# Editing a minibinder against an archaeal YgiT-type zinc finger protein

The starting design is a 64-residue minibinder with three helices. It has no reliably predicted position on its target, an archaeal YgiT-type zinc finger protein.

Target sequence, possibly one domain of the protein: MEKCDECKTGTIQNKEVEYILLGKNLGQYPAMVCNSCGQTLYTADVLDQVEAKARKLGIWGLAAKTRIGTSGNALDVKLPKAITNFLKLEKGQEVLIEPVDEKRFQVAIIR

Starting binder: QFEEKYYDVFQEAYEKAKSLQVDDELHRQIIAHEIAKKNGIKFESDEEKNRFRKAFLRFFRKNQ

Here is the predicted structure of the unmutated complex.
Amino acid sequence: MEKCDECKTGTIQNKEVEYILLGKNLGQYPAMVCNSCGQTLYTADVLDQVEAKARKLGIWGLAAKTRIGTSGNALDVKLPKAITNFLKLEKGQEVLIEPVDEKRFQVAIIR
Amino acid sequence: QFEEKYYDVFQEAYEKAKSLQVDDELHRQIIAHEIAKKNGIKFESDEEKNRFRKAFLRFFRKNQ
């Protein structure tokens, strides 16, 4: 049994793990998981498969840097098309905007 | 050692993951894999690939 070289106490176990990205289940993939600290490693083939699956689903690389703008007397932020497509947002969709902390706010879709 | 050999690659991958606020370890490993390929790094074995990814995750934790 191989010992975890990160925590020095756990044992590395080979198991199938489910990977979920942006709420989408991309499937199960073989992984090497420490049974103590939970460190998880994947082979290069698995990493390539996960990225390819995410790209096929249109959910890879949706994060984007942008800048706060203005609309009249209010500040705004333009939603990237890839994000609005992923969320299936349409004009008129009701949302709740609230701060999360001093650096983040969130927009929840009311459905 | 291993981290020293690939320091510039780890730094580039770290900056990209931080800029995109990636919190997921699998996603971070994918970014490191992409940066290694971009820099022409070719690993001679699966063991070396695993050591590279482990070292990057360790690098990431040390620099947060």

All structures and effects on binding here are computed estimates that have not been tested by experiment. Each trial edits the parent, meaning the best design so far.

## Trial 1: E34H+L57Y

Binder Glu34 in helix 2 becomes histidine, and Leu57 in helix 3 becomes tyrosine. Neither has known partners in the unplaced parent. Does E34H+L57Y impair predicted binding?

Result: No; predicted binding is left about the same. The variant also lacks a dependable pose, so it says little about either position. The parent stays.

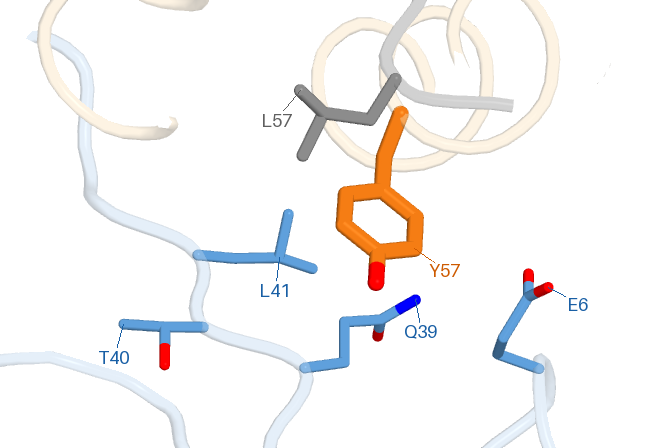
L57Y near target Glu6, Gln39, Thr40 and Leu41, with the old side chain gray, the new one orange and target residues blue. The close-ups each come from a single predicted structure, whose polar contacts are dashed; the text counts only contacts that most of the models share.

## Trial 2: R61A

Binder Arg61 in helix 3, also without assignable contacts, is cut back to alanine. Can the R61A variant out-bind the parent in the model?

Result: No, it roughly ties. Removing the long, positive side chain leaves the placement unresolved, and the edit is dropped.

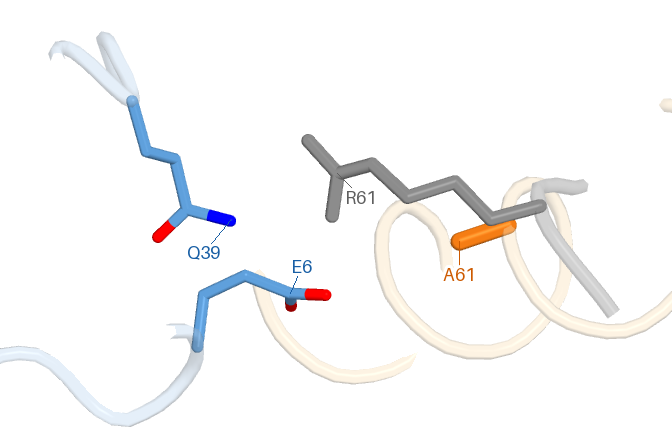
R61A with target Glu6 and Gln39.

## Trial 3: K54Y+L57D

In binder helix 3, Lys54 becomes tyrosine and Leu57 becomes aspartate. Their partners are still unknown. If K54Y+L57D went in, would the complex be more or less stable?

Result: Less stable, by prediction, so the parent stays. Aspartate is a poor helix former, which may contribute, but without a trustworthy pose neither edit can be singled out.

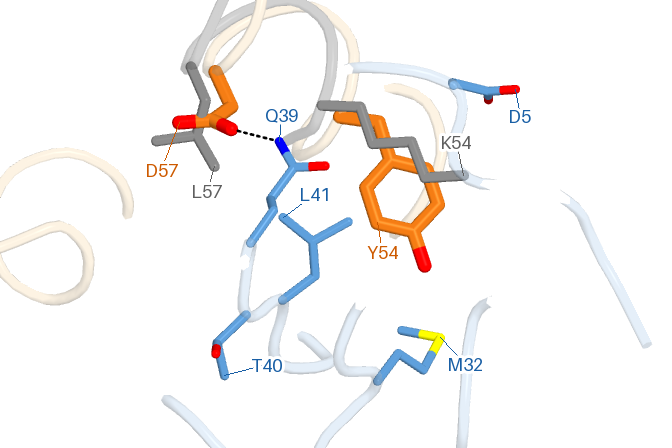
K54Y+L57D with target Asp5, Met32, Gln39, Thr40 and Leu41.

## Trial 4: D46E

Binder Asp46 in helix 3, with no established contacts, gains one carbon and keeps its charge. Does D46E confer improved recognition of the target?

Result: Yes, predicted recognition improves, and this becomes the parent. The binder now has a pose that can be read, yet Glu46 makes no consistent target contact, so contacts do not explain the gain. Glutamate favors helices more than aspartate does and may steady helix 3.

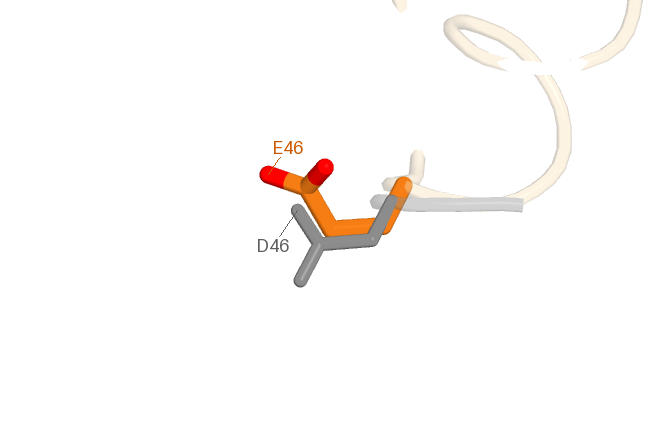
D46E, with no target residue near enough to be drawn.

## Trial 5: R61N

Binder Arg61 now lies against target Glu6 and forms a salt bridge with it. Could a short, neutral asparagine here weaken the interaction?

Result: Unlikely; it is predicted to stay similar, and Arg61 is retained. Asn61 only grazes Glu6. The lost bridge appears to be worth little, as is common for charge pairs that water can reach.

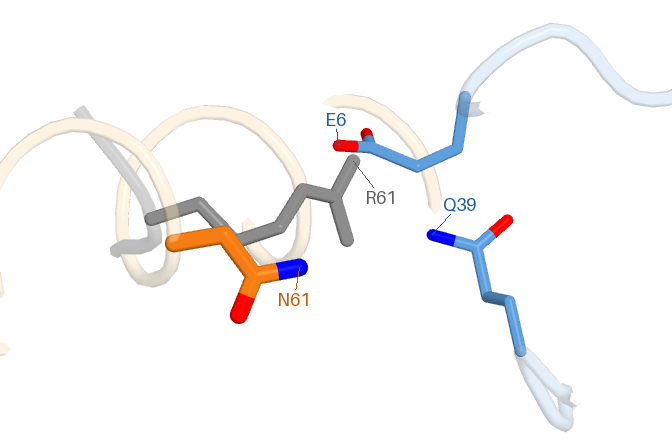
R61N with target Glu6 and Gln39.

## Trial 6: H27R+R53Y

Binder His27 in helix 2 rests on target Trp60. Binder Arg53 in helix 3 contacts target Thr43 and hydrogen-bonds to the backbone of Tyr42. Does H27R+R53Y impair predicted binding?

Result: No, it improves predicted binding, and both edits are carried forward. Arg27 lies against target Leu21, while Tyr53 covers target Ala44 and Leu47, a nonpolar patch that plausibly suits an aromatic ring. Binder Asn50 gains contact with target Leu41, though binder Gln29 loses its hydrogen bond to target Thr40 and binder Ile30 leaves target Val50. The credit cannot be divided between the edits.

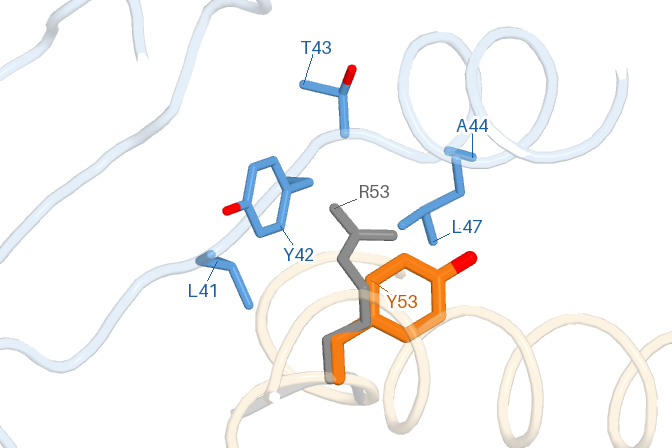
R53Y with target Leu41, Tyr42, Thr43, Ala44 and Leu47.

## Trial 7: L20E

Binder Leu20 in helix 1 just brushes target Ala63 and is replaced by a negatively charged glutamate. Can the L20E variant out-bind the parent in the model?

Result: No, it about ties and is set aside. Glu20 finds no lasting partner, suggesting that leucine's light touch adds little.

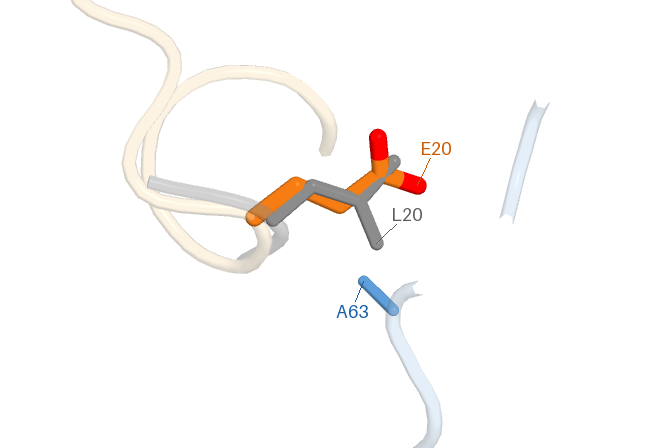
L20E with target Ala63.

## Trial 8: N50L

Binder Asn50 in helix 3 sits against Leu41, on a target strand. If N50L went in, would the complex be more or less stable?

Result: Much more stable, by prediction, making this the new parent. Leu50 packs against target Met32. Binder Gln29 recovers its hydrogen bond to the backbone of target Thr40, while giving up packing with Tyr42. Leucine probably suits the oily Met32 and Leu41 surface better than a polar amide does, and it also favors a helix.

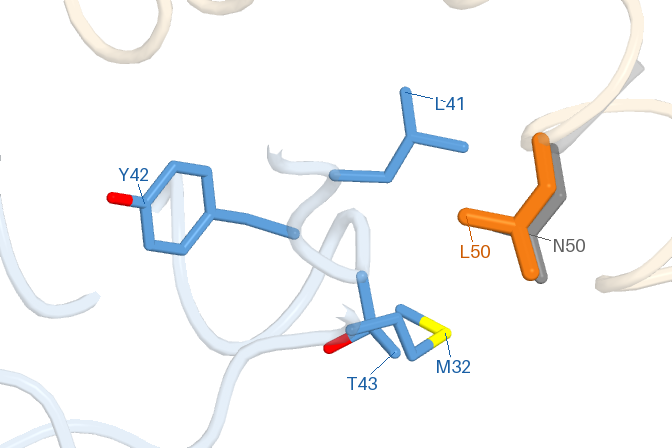
N50L with target Met32, Leu41, Tyr42 and Thr43.

## Trial 9: Q29M

Binder Gln29 in helix 2 hydrogen-bonds to the backbone of target Thr40 and Tyr42 and contacts Leu41 and Leu47. Does methionine, similar in length but nonpolar, confer improved recognition?

Result: No, predicted recognition worsens, and Gln29 stays. Met29 packs against target Leu41, Tyr42 and Leu47, and binder His33 picks up target Ala44, but both hydrogen bonds vanish. Extra packing apparently cannot make up for leaving those backbone groups without a partner.

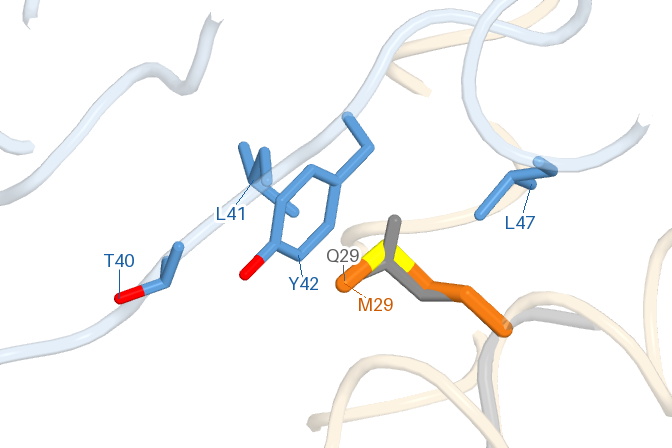
Q29M with target Thr40, Leu41, Tyr42 and Leu47.

## Trial 10: R27M+Q29V

Binder Arg27 leans on target Leu21, and binder Gln29 bonds to the backbone of target Thr40 and Tyr42. Could R27M+Q29V weaken the interaction?

Result: Yes, it likely weakens it greatly, and the pair is rejected. Met27 contacts target Trp60, while Val29 reaches only Leu47. Binder Glu25 also loses its hydrogen bond to target Thr40. As with Met29, the missing backbone bonds are a plausible cause, although R27M may share the blame.

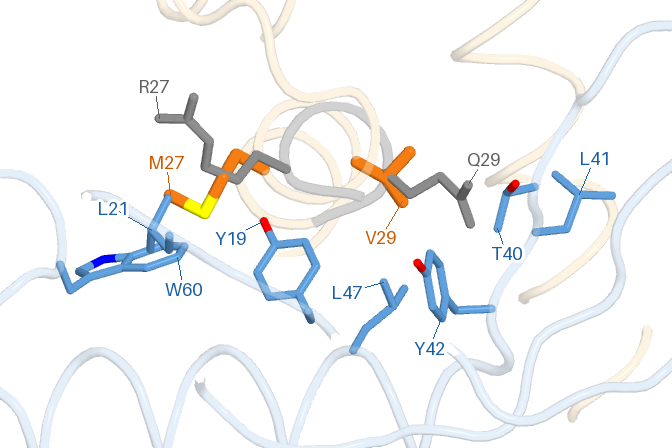
R27M+Q29V with target Tyr19, Leu21, Thr40, Leu41, Tyr42, Leu47 and Trp60.

## Trial 11: L57V

Binder Leu57 in helix 3 makes only glancing contact with target Gln39, Thr40 and Leu41. Does the smaller valine impair predicted binding?

Result: Yes, predicted binding is severely impaired, so Leu57 stays. Val57 actually packs against target Gln39 and Leu41, so the contacts do not account for the drop. Valine branches next to the backbone and may fit poorly in this helix.

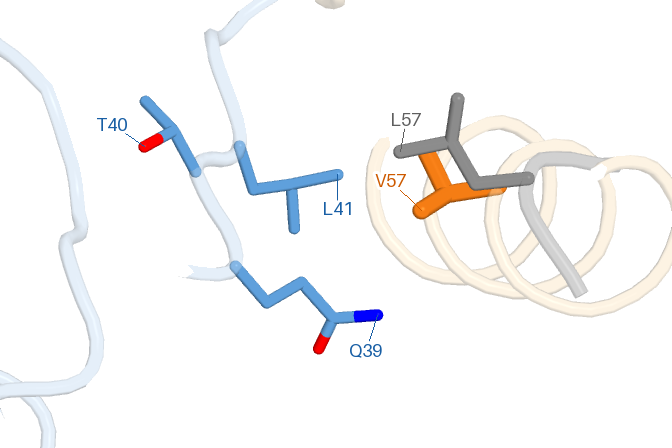
L57V with target Gln39, Thr40 and Leu41.

## Trial 12: E25K+L26I

In helix 2, binder Glu25 hydrogen-bonds to the backbone of target Thr40. Binder Leu26 nestles among target Tyr19, Tyr42, Leu47 and Val50. Can the E25K+L26I variant out-bind the parent in the model?

Result: No, it falls far short and is discarded. Ile26 keeps the same neighbors, but Lys25 merely skims target Gly38, Gln39 and Thr40. Neither it nor binder Gln29 now bonds to Thr40. Lysine cannot accept a hydrogen bond as a carboxylate can, which may explain the loss, though isoleucine's different shape could matter too.

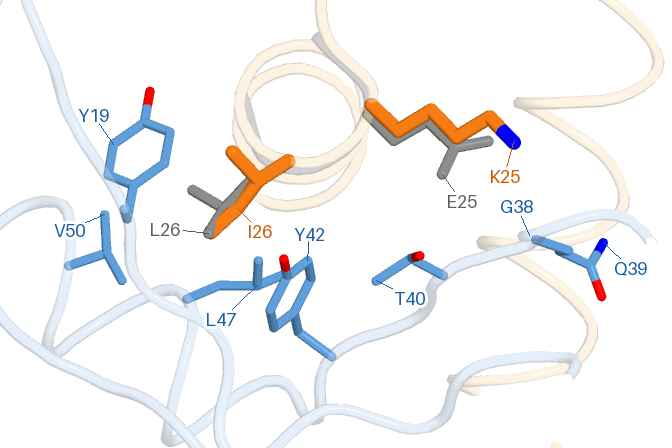
E25K+L26I with target Tyr19, Gly38, Gln39, Thr40, Tyr42, Leu47 and Val50.

## Trial 13: I30M+L50Y

Binder Ile30 in helix 2 touches target Leu47, Glu51 and Trp60, and binder Leu50 rests on target Met32. If I30M+L50Y went in, would the complex be more or less stable?

Result: Far less stable, by prediction, so the parent stands. Met30 adds target Val50 and Tyr50 adds target Leu41, while binder Gln29 gains packing with target Tyr42. However, binder Asp24 loses its hydrogen bond and packing with target Tyr19, and binder Arg27 leaves target Leu21. One or both new side chains may push the binder out of its seat.

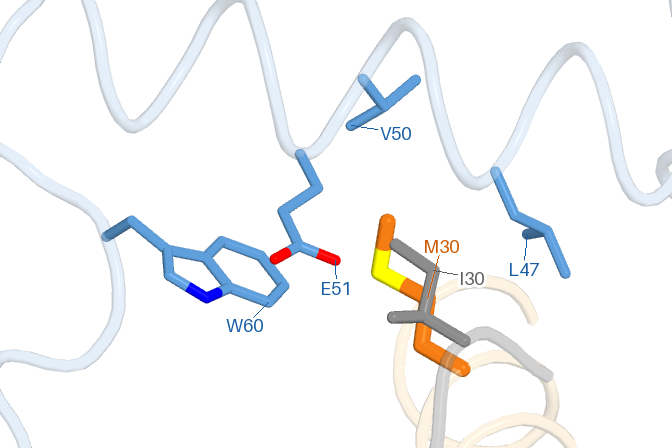
I30M with target Leu47, Val50, Glu51 and Trp60.

## Trial 14: L20F+E25D

Binder Leu20 has faint contact with target Ala63, and binder Glu25 bonds to the backbone of target Thr40. Does L20F+E25D confer improved recognition of the target?

Result: Yes, predicted recognition improves, and this becomes the parent. Phe20 packs against target Ala63 and Lys65. Asp25 keeps the backbone bond and also presses against Thr40. Binder Leu57 and Arg61 engage target Gln39, and binder Gln29 trades its Thr40 bond for packing with Tyr42. A bond from binder His33 to target Asp48 is lost. The larger ring and the shorter acid could each tighten the fit, but neither is tested alone.

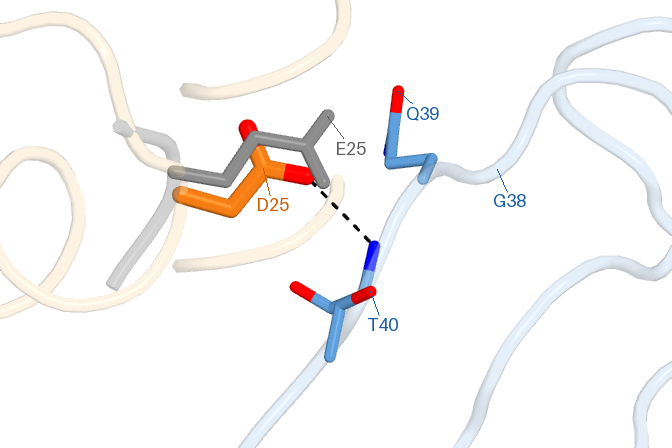
E25D with target Gly38, Gln39 and Thr40.

## Trial 15: L26M+E34Q

Binder Leu26 sits among target Tyr19, Tyr42, Leu47 and Val50. Binder Glu34 lies near target Glu51, bringing negative charges together. Could L26M+E34Q weaken the interaction?

Result: Unlikely; it is expected to stay similar, and the parent is kept. Gln34 hydrogen-bonds to target Glu51, while Met26 loses Leu47. Elsewhere, binder Gln29 regains its Thr40 bond and binder Ile30 gains packing, but binder Phe20, Gln29 and Leu50 give some up. These shifts may cancel.

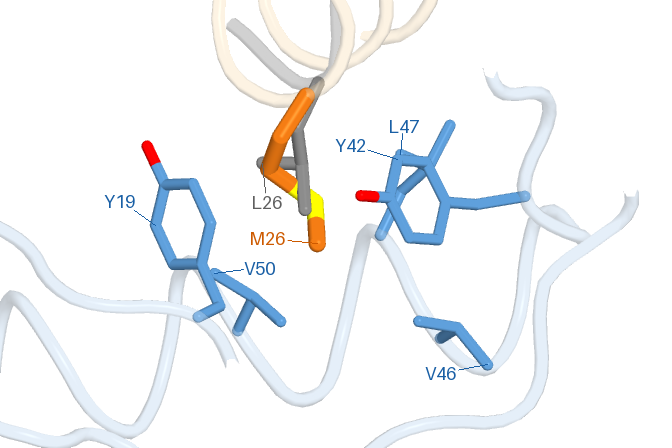
L26M with target Tyr19, Tyr42, Val46, Leu47 and Val50.

## Trial 16: E15K+S19R

In helix 1, binder Glu15 has no regular target partner, and binder Ser19 hydrogen-bonds to target Lys65. Does E15K+S19R impair predicted binding?

Result: Yes, predicted binding is impaired, and neither edit is kept. Lys15 also lacks a partner, while Arg19 puts a positive charge beside target Lys65. Binder Phe20 loses Lys65, and binder Arg61 loses its salt bridge to target Glu6. Repulsion is a likely cause, and both edits make the helix more positive.

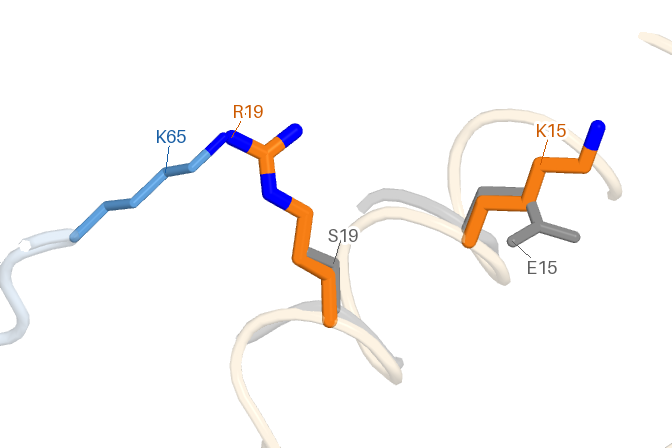
E15K+S19R with target Lys65.

## The final design

The best design comes from trial 14 and carries L20F+E25D+H27R+D46E+N50L+R53Y. It is predicted to bind far better than the start, with a confidently modelled interface.

Final binder: QFEEKYYDVFQEAYEKAKSFQVDDDLRRQIIAHEIAKKNGIKFESEEEKLRFYKAFLRFFRKNQ

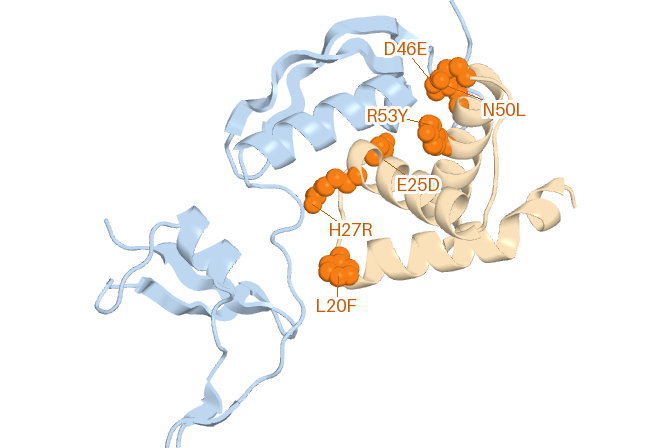
The final complex, with the target pale blue, the binder pale orange and side chains that differ from the start as orange spheres.

## What this target wants from a binder

The predictions favor hydrogen-bonding side chains facing the target backbone at Thr40 and Tyr42, supplied by binder Asp25 and Gln29. Every variant with lysine at 25 or a nonpolar residue at 29 fares worse.

Around these, they favor well-fitted nonpolar packing. Binder Leu26 and Ile30 cover the patch formed by target Tyr19, Tyr42, Leu47, Val50 and Trp60. Binder Leu50, the clearest single gain, meets target Met32 and Leu41, and binder Tyr53 covers target Ala44 and Leu47. More contact is not always better, as Val57 and the Met30 and Tyr50 pair show.

At the edges, binder Asp24 bonds to target Tyr19, and binder Arg27 lies on target Leu21 and Trp60. Binder Ser19 and Phe20 meet target Lys65, where added positive charge looks best avoided. Binder Lys54 pairs with target Asp5, and binder Arg58 and Arg61 pair with target Glu6, although Arg61 seems dispensable where tested.

Finally, the predictions favor glutamate over aspartate at binder position 46 and leucine over valine at 57, hinting that a well-formed helix 3 matters alongside direct contacts.